# Reading a helical patch: a minibinder against a DUF982 domain

One arginine stands out on this patch of the target. It projects from a helix, among leucines, threonines and aspartates, and it can attract a binder's acids or crowd its bases. The target is a DUF982 domain-containing protein, and the binder is a 73-residue minibinder with three helices.

Target sequence: MENGPDKGFQQPVVISLDQGGEPIAVRNTRQATDLLLTQWPARRGPRHRDAVDACLKVLDGHRSTVDARNAFIEAAEEAGILVGESAH

Starting binder: MSRAEKIRKALEEIRKEFGEEFEELKENPKDPEFIEQLRDSFLEDLYKRGVLNSEWLEEMDKFFDEAIEEAKQ

The predicted pose of the binder on its target:
């Protein structure tokens, strides 16, 4: 049940946490939450805050993974770490 | 102990600890950037303890937003 598709992103989001670092393919909301709260760059703005909120609400069963994925992408753009959204 | 009772107890413990930090912050006004850094550290700590959820985040953000507005005065 916990491994069902309702917690996975439909497409991975690829980020790089530091310059020249290995790309990370973010595939689900729990992975995104862990990155946002424990590994995110120090320069955090309103999109980071929105992404944390969206992700926690998905994990609590209140929002869809599509919402969390979109918010995470915006946070990654804000932080300058977005490498790409995987091809559809 | 019921699930609701476990959640309520956890929120009370978090609220007590959070209230003490808030009172210290009010007695020692800081610039807003420092307050945001403190919020980030506190959120990470709560997440690592396994107690952070969407309701707790909302309560915390109310407290830190208020502290930031007071620091600007």
């Amino acid at each position: 049940m916990e491994n069902g598709p309702d917690k996975g992103f439909q497409q991975p989001v690829v980020i790089s946490l530091d310059q020249g670092g290995e790309p990370i393919a973010v595939r689900n909301t729990r992975q995104a939450t862990d990155l946002l709260l424990t590994q995110w760059p120090a320069r955090r703005g309103p999109r980071h805050r929105d992404a944390v909120d969206a992700c926690l609400k998905v994990l609590d069963g209140h929002r869809s993974t599509v919402d969390a994925r979109n918010a995470f992408i915006e946070a990654a753009e804000e932080a300058g770490i977005l490498v790409g959204e995987s091809a559809h | 102990m019921s699930r609701a009772e476990k959640i309520r107890k956890a929120l009370e413990e978090i609220r007590k600890e959070f209230g003490e930090e808030f009172e210290e912050l009010k007695e020692n006004p800081k610039d807003p950037e420092f307050i945001e850094q403190l919020r980030d550290s506190f959120l990470e700590d709560l997440y690592k303890r396994g107690v952070l959820n969407s309701e707790w985040l909302e309560e915390m953000d109310k407290f830190f937003d208020e502290a930031i507005e007071e620091a600007k005065q």

That arginine is R49 of the target. In the starting design, binder residues D61 and D65 form salt bridges with it, while binder R39 lies close by with the same charge. Binder Y47 rests against target T33, D34, L37 and T38, and binder S54 hydrogen-bonds to target D60. No binding was measured: the structures and the outcomes alike are a prediction model's output. Each trial is compared with the current lead, the best design so far.

## Helix 2, from L37 to R49

Q: In trial 1, how is binding affected by the edit E to D at position 44 of the binder?

A: Negatively; predicted binding is worse, and the lead stays as it is. Binder E44, on helix 2, rests against target L37 and T38. D44 only grazes them. Aspartate keeps the charge but is one carbon shorter, which probably costs reach.

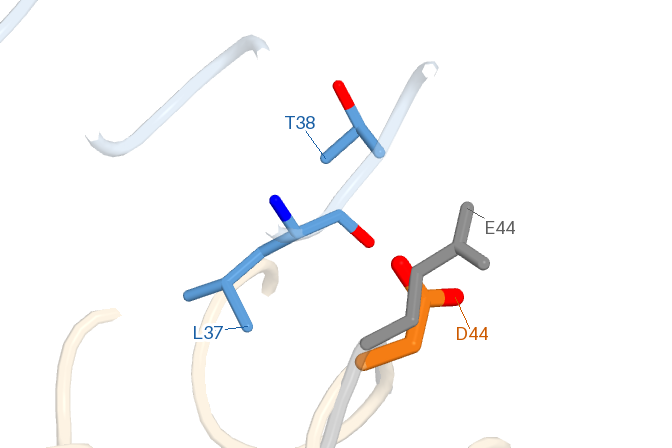
Close-up of E44D, with the old side chain gray, the new one orange and target residues L37 and T38 blue. Each close-up shows one of several predicted models, with close polar atoms joined by dashes; a bond that most other predictions lack is treated as absent in the text.

Q: I'm tempted to drop trial 2's edit, A to S at position 4, from the panel. Would that mean missing a better binder?

A: No, it is predicted to bind about the same, so the lead is unchanged. Position 4 is on helix 1 and has no steady contact with the target as alanine or as serine. Binder K48 loses its contact with target T38, apparently at little cost.

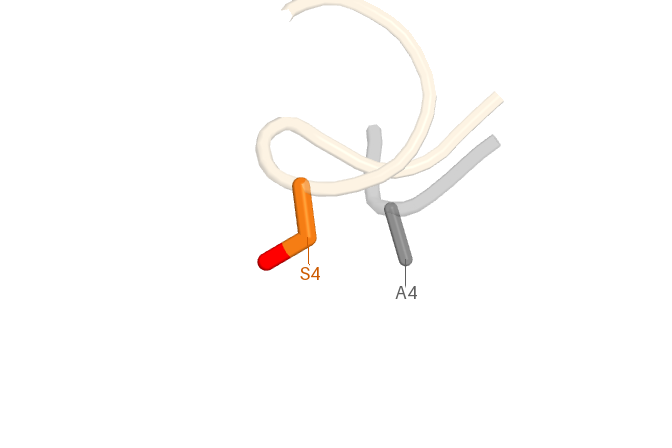
Close-up of A4S, with the old binder laid onto the new pose and no target residue close enough to be drawn.

Q: True or false: compared with the current lead, trial 3's pair, R to Y at position 39 and D to M at position 61, changes binding to the target very little.

A: False; predicted binding deteriorates, and neither edit is kept. Y39 only brushes target R49, where R39 had rested against it. M61 has no steady contact, so D61's salt bridge with R49 is gone. Losing that charge pairing is a likely cause, but the trial can't separate the two edits.

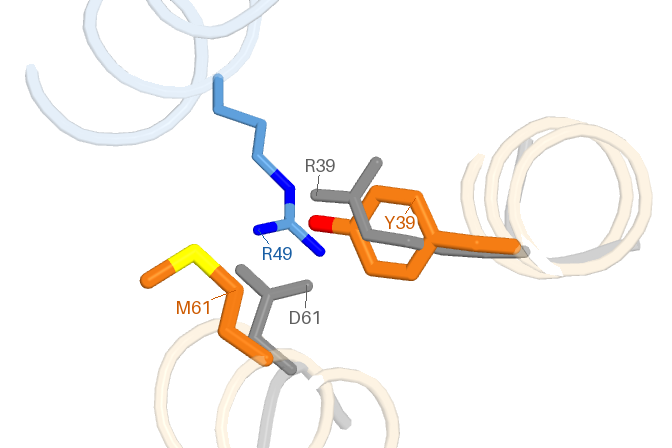
Close-up of R39Y and D61M, with target residue R49.

Q: Can trial 4's pair, D to Q at position 40 and Y to L at position 47, be regarded as beneficial for engagement of the target?

A: No, it is detrimental: predicted binding is far worse, and the lead stands. The model no longer settles on a way for the binder to sit. Before the edits, Y47 covers target T33, D34, L37 and T38, while D40 just reaches R44. Losing the large aromatic ring may matter most, though this trial doesn't isolate it.

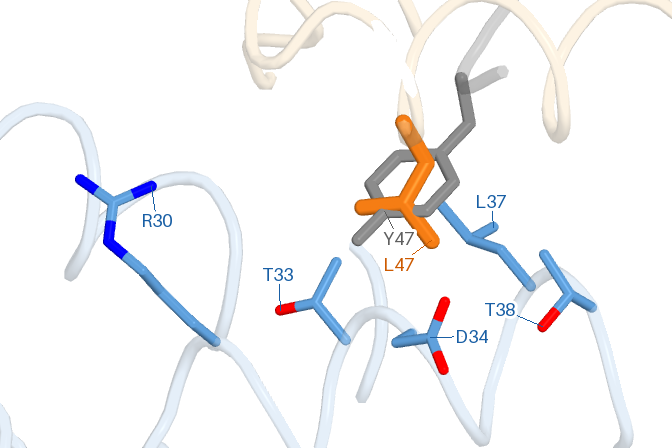
Close-up of Y47L, with target residues R30, T33, D34, L37 and T38.

Q: In trial 5, how is binding affected when A to S at position 4 returns, now joined by P to E at position 32?

A: Positively; predicted binding is better, and both edits enter the lead. Neither residue steadily touches the target, before or after. Elsewhere, binder L43 and L52 now rest against target L37, and Y47 gains a hydrogen bond to D34, while R39 and D61 no longer rest against R49 and K48 leaves T38. Since A to S alone changed little, the gain probably needs the edit at 32, but the contacts don't show how it arises.

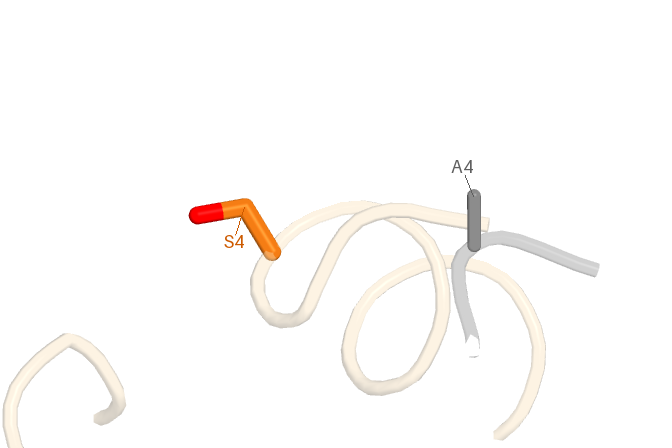
Close-up of A4S, with the old binder laid onto the new pose and no target residue close enough to be drawn.

## The loop and the start of helix 3

Q: I'm tempted to drop trial 6's pair, N to I at position 53 and S to Q at position 54, from the panel. Would that mean missing a better binder?

A: No, drop it; predicted binding falls far below the lead, which is unchanged. Both positions lie in the loop before helix 3. S54 rests against target L56 and K57 and hydrogen-bonds to D60 through both its backbone and its side chain, while N53 only skims L56 and D60. With the pair, no dependable placement is predicted. The bulkier glutamine may not fit where serine did, but the edit at 53 could share the blame.

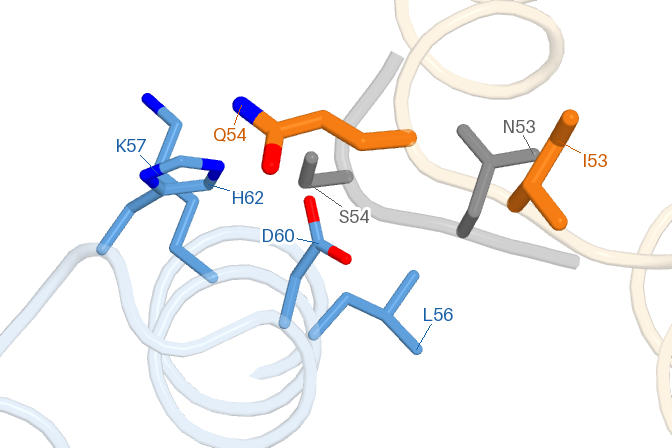
Close-up of S54Q and N53I, with target residues L56, K57, D60 and H62.

Q: True or false: compared with the current lead, trial 7's pair, E to Y at position 44 and S to Q at position 54, changes binding very little.

A: False; binding is predicted to deteriorate greatly, and the lead stays. Once more the binder's placement is uncertain. E44 has only a light touch on target L37 in this lead, whereas S54 holds its hydrogen bonds to D60. Glutamine at 54 is common to this trial and the last, which makes it a suspect, not a proven cause.

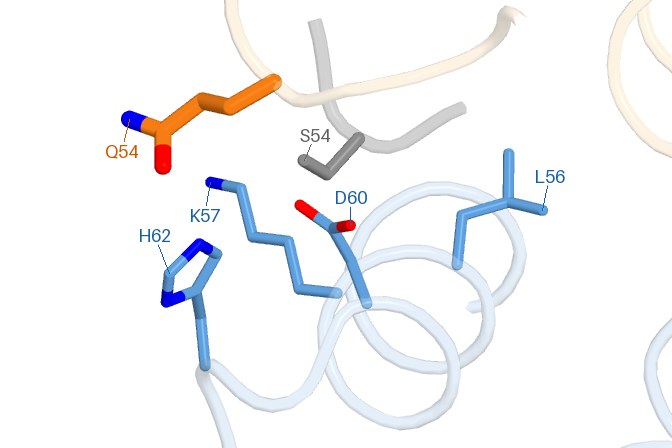
Close-up of S54Q, with target residues L56, K57, D60 and H62.

Q: Can trial 8's pair, R to Q at position 3 and L to E at position 57, be regarded as beneficial for engagement of the target?

A: No, it is detrimental; predicted binding is worse, and neither edit is carried forward. On helix 3, L57 lightly touches target R49 and D53. E57 rests against R49 and forms a salt bridge with it, but also brings a like charge close to D53. That repulsion may offset the new attraction. Position 3 has no steady contact either way, and its share is unknown.

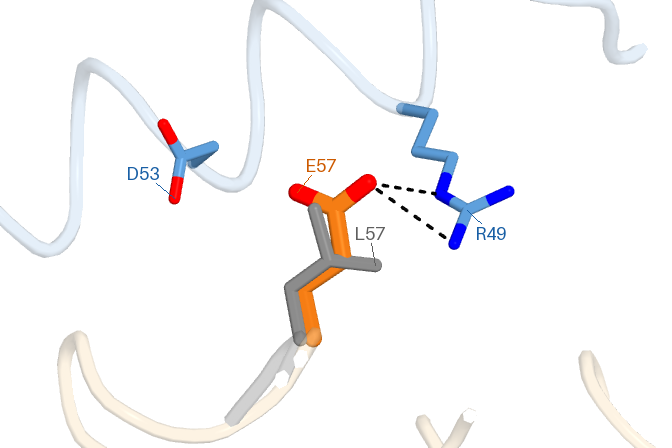
Close-up of L57E, with target residues R49 and D53.

## Around R44, R49 and the leucines

Q: In trial 9, how is binding affected by D to E at position 40 together with E to N at position 55?

A: Positively; predicted binding is better, and both edits join the lead. D40 barely reaches target R44, while E40 rests against it. The longer acid probably brings its negative charge nearer the arginine. Position 55 has no steady contact before or after, so the contacts favor the edit at 40 without proving that it acts alone.

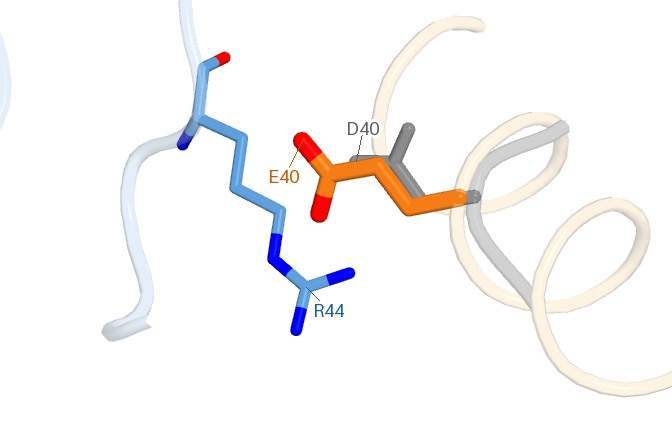
Close-up of D40E, with target residue R44.

Q: I'm tempted to drop trial 10's edit, E to Y at position 40, from the panel. Would that mean missing a better binder?

A: No, drop it; predicted binding declines, and E40 stays. Y40 actually touches more: it rests against target R44 and H48, and its side chain hydrogen-bonds to the backbone of R44 and G45. What it lacks is a negative charge beside R44, and that loss may outweigh the added contact.

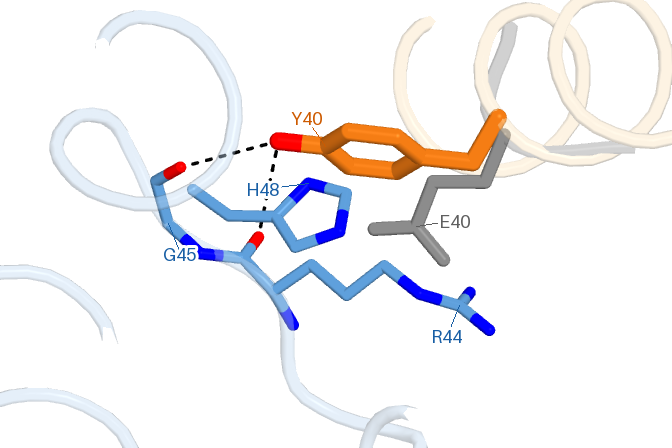
Close-up of E40Y, with target residues R44, G45 and H48.

Q: True or false: compared with the current lead, trial 11's edit, L to Y at position 57, changes binding very little.

A: False; predicted binding is far worse, and L57 is retained. Both leucine and tyrosine rest against target R49, so the contacts don't explain the drop. Tyrosine's extra bulk is one possible reason.

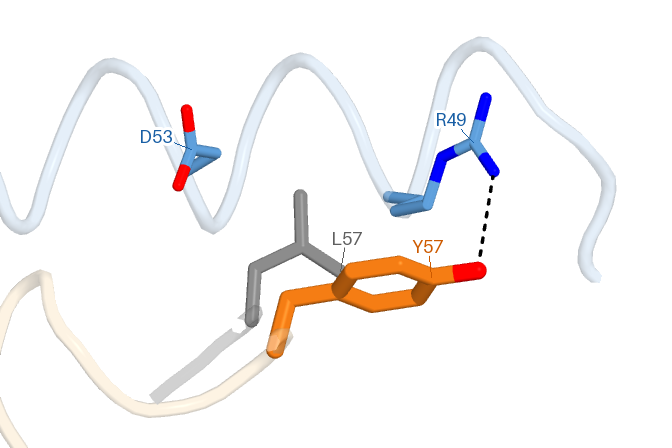
Close-up of L57Y, with target residues R49 and D53.

Q: Can trial 12's pair, R to E at position 39 and L to V at position 52, be regarded as beneficial for engagement of the target?

A: No, it is detrimental; predicted binding is far worse, and the lead holds. L52, in the loop, rests against target L37 and L56, but the smaller V52 keeps only L56. Binder S54 also loses its contact with L56. E39 merely grazes R49, although D61 regains a salt bridge there. Reduced greasy contact is a plausible reason, but the two edits can't be told apart.

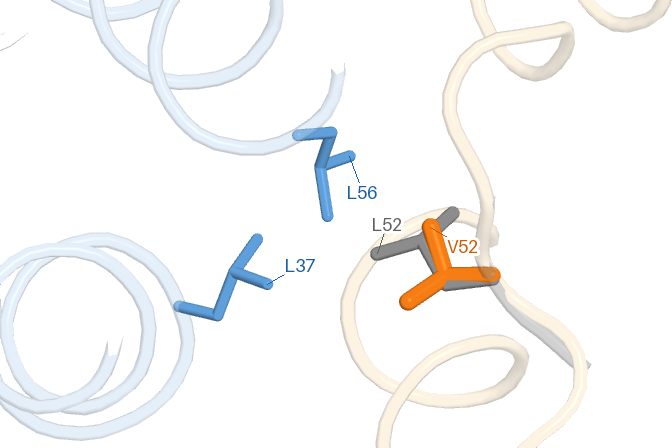
Close-up of L52V, with target residues L37 and L56.

## The middle of helix 2

Q: In trial 13, how is binding affected by L to A at position 43?

A: Positively; predicted binding is better, and A43 enters the lead. L43 rests against target L37, while A43 scarcely meets it. Binder L57 gains contact with D53. Less contact at the edited position doesn't by itself explain a gain; perhaps the smaller side chain lets its neighbors settle better.

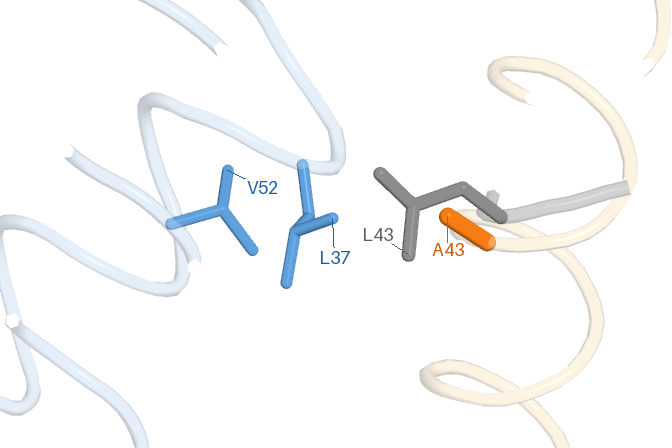
Close-up of L43A, with target residues L37 and V52.

Q: I'm tempted to drop trial 14's edit, Y to L at position 47, tried here alone, from the panel. Would that mean missing a better binder?

A: No, drop it; predicted binding is far worse, and Y47 stays. Tyrosine rests against target T33, D34, L37 and T38 and hydrogen-bonds to D34. With L47 the whole binder shifts, leaving only faint contact with H48 and V52. Binder R3 loses a salt bridge with D60, and W56 a hydrogen bond to D53. Leucine is greasy, but it has neither the ring nor the hydroxyl, which probably matters here.

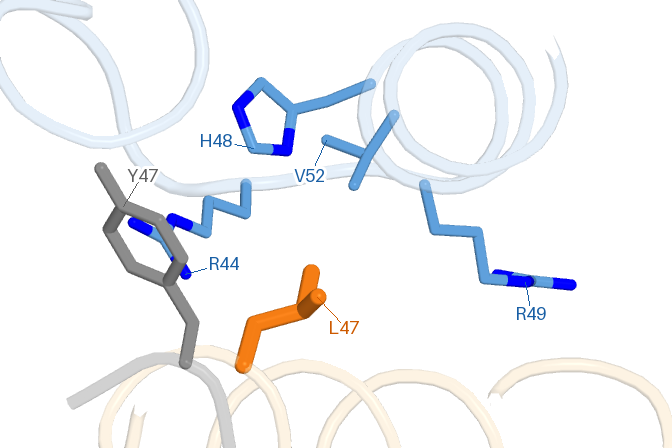
Close-up of Y47L, with the old binder laid onto the new pose and target residues R44, H48, R49 and V52.

Q: True or false: compared with the current lead, trial 15's edit, Y to A at position 47, changes binding very little.

A: False; binding is predicted to deteriorate greatly, and the lead is unchanged. The model finds no reliable placement for this variant. Alanine removes nearly the whole side chain, and with it, most likely, the contacts with T33, D34, L37 and T38.

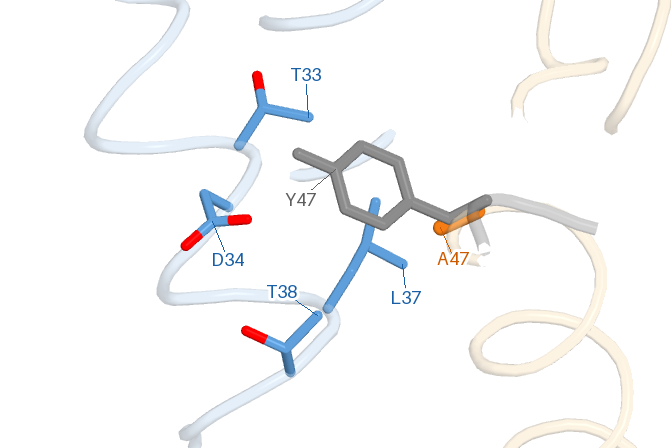
Close-up of Y47A, with the variant laid onto the earlier design's pose and target residues T33, D34, L37 and T38.

## The loop again, then helix 1 and R39

Q: Can trial 16's pair, L to K at position 52 and S to E at position 54, be regarded as beneficial for engagement of the target?

A: No, it is detrimental; predicted binding is far worse, and neither edit is kept. The binder's position becomes uncertain. L52 sits against target L37 and L56, a poor setting for lysine's charge. S54 hydrogen-bonds to D60, which a glutamate would be expected to repel. Either edit could do the harm.

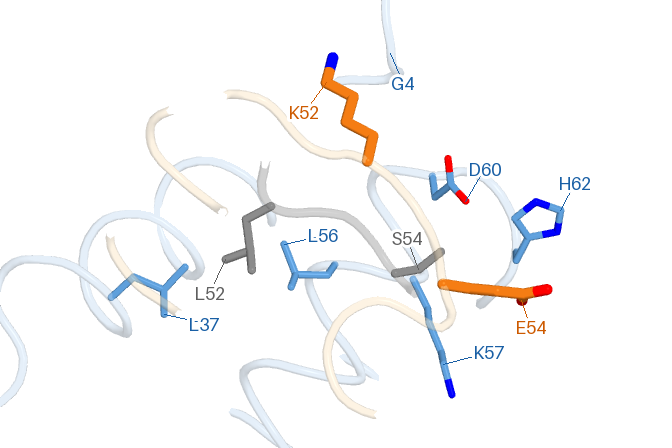
Close-up of S54E and L52K, with target residues G4, L37, L56, K57, D60 and H62.

Q: In trial 17, how is binding affected by R to Q at position 3, now on its own?

A: Negatively; predicted binding is worse, and R3 remains. In this lead R3, on helix 1, forms a salt bridge with target D60. Q3 is neutral and only skims D60, so the lost charge pairing is the likely reason.

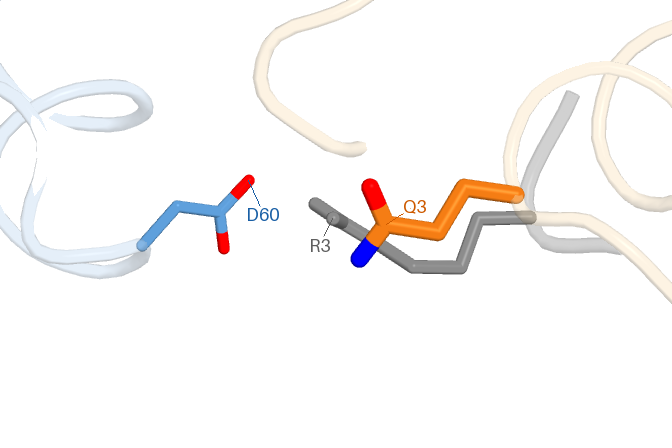
Close-up of R3Q, with target residue D60.

Q: I'm tempted to drop trial 18's edit, R to K at position 39, from the panel. Would that mean missing a better binder?

A: No, drop it; predicted binding is far worse, and R39 stays. R39 lies near target R49 with the same charge, while K39 has no steady contact. Easing a repulsion might be expected to help, so the contacts leave this result unexplained.

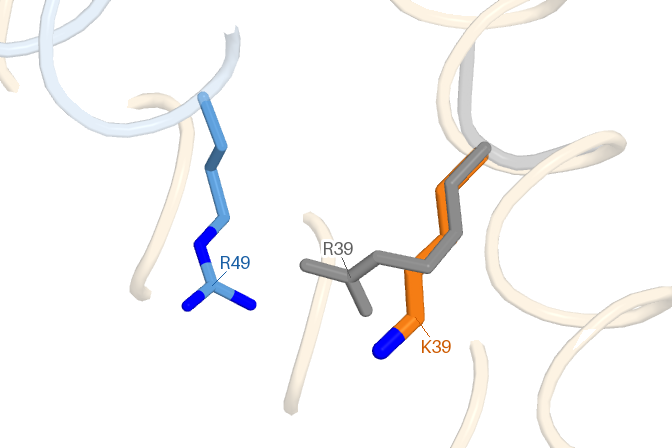
Close-up of R39K, with target residue R49.

## The final design and what the patch wants

The overall best is the lead set in trial 13. It carries S4, E32, E40, A43 and N55, and is predicted to bind far better than the start.

Final binder: MSRSEKIRKALEEIRKEFGEEFEELKENPKDEEFIEQLRESFAEDLYKRGVLNSNWLEEMDKFFDEAIEEAKQ

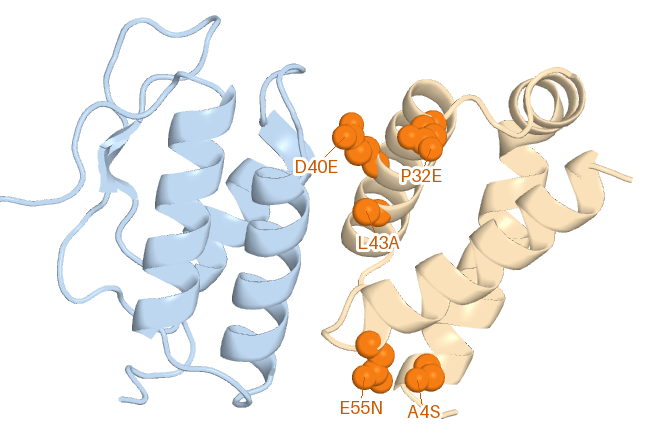
The whole final complex, with the target pale blue, the binder pale orange and the side chains that differ from the start as orange spheres.

The predictions favor a tyrosine at binder position 47 above all. It covers target T33, D34, L37 and T38 and hydrogen-bonds to D34; leucine and alanine, each tried alone, are both far worse.

Charge should answer charge at the edges. Arginine at position 3 suits target D60, and glutamine there is worse. Glutamate at position 40 suits R44: tyrosine is worse despite more contacts, though glutamate's own gain came alongside the edit at 55.

In the loop, the safest choices are leucine at 52, against target L37 and L56, and a small serine at 54, bonded to D60. Valine or lysine at 52, and glutamine or glutamate at 54, appear only in pairs that fare far worse, so their separate costs are unknown. At 57, leucine is favored over tyrosine; glutamate was tested only with a harmful partner. W56, never edited, rests against R49, V52, D53 and L56 and hydrogen-bonds to D53, which is reason to leave it alone.

On helix 2, keep glutamate at 44 rather than the shorter aspartate, and alanine rather than leucine at 43. Keep arginine at 39 over lysine too, even though the contacts don't say why. More contact isn't always better, and residues away from the target can matter, as the pair at 4 and 32 suggests. What to avoid is trimming the tyrosine, placing acids beside D53 or D60, and giving up a charge that pairs with the target.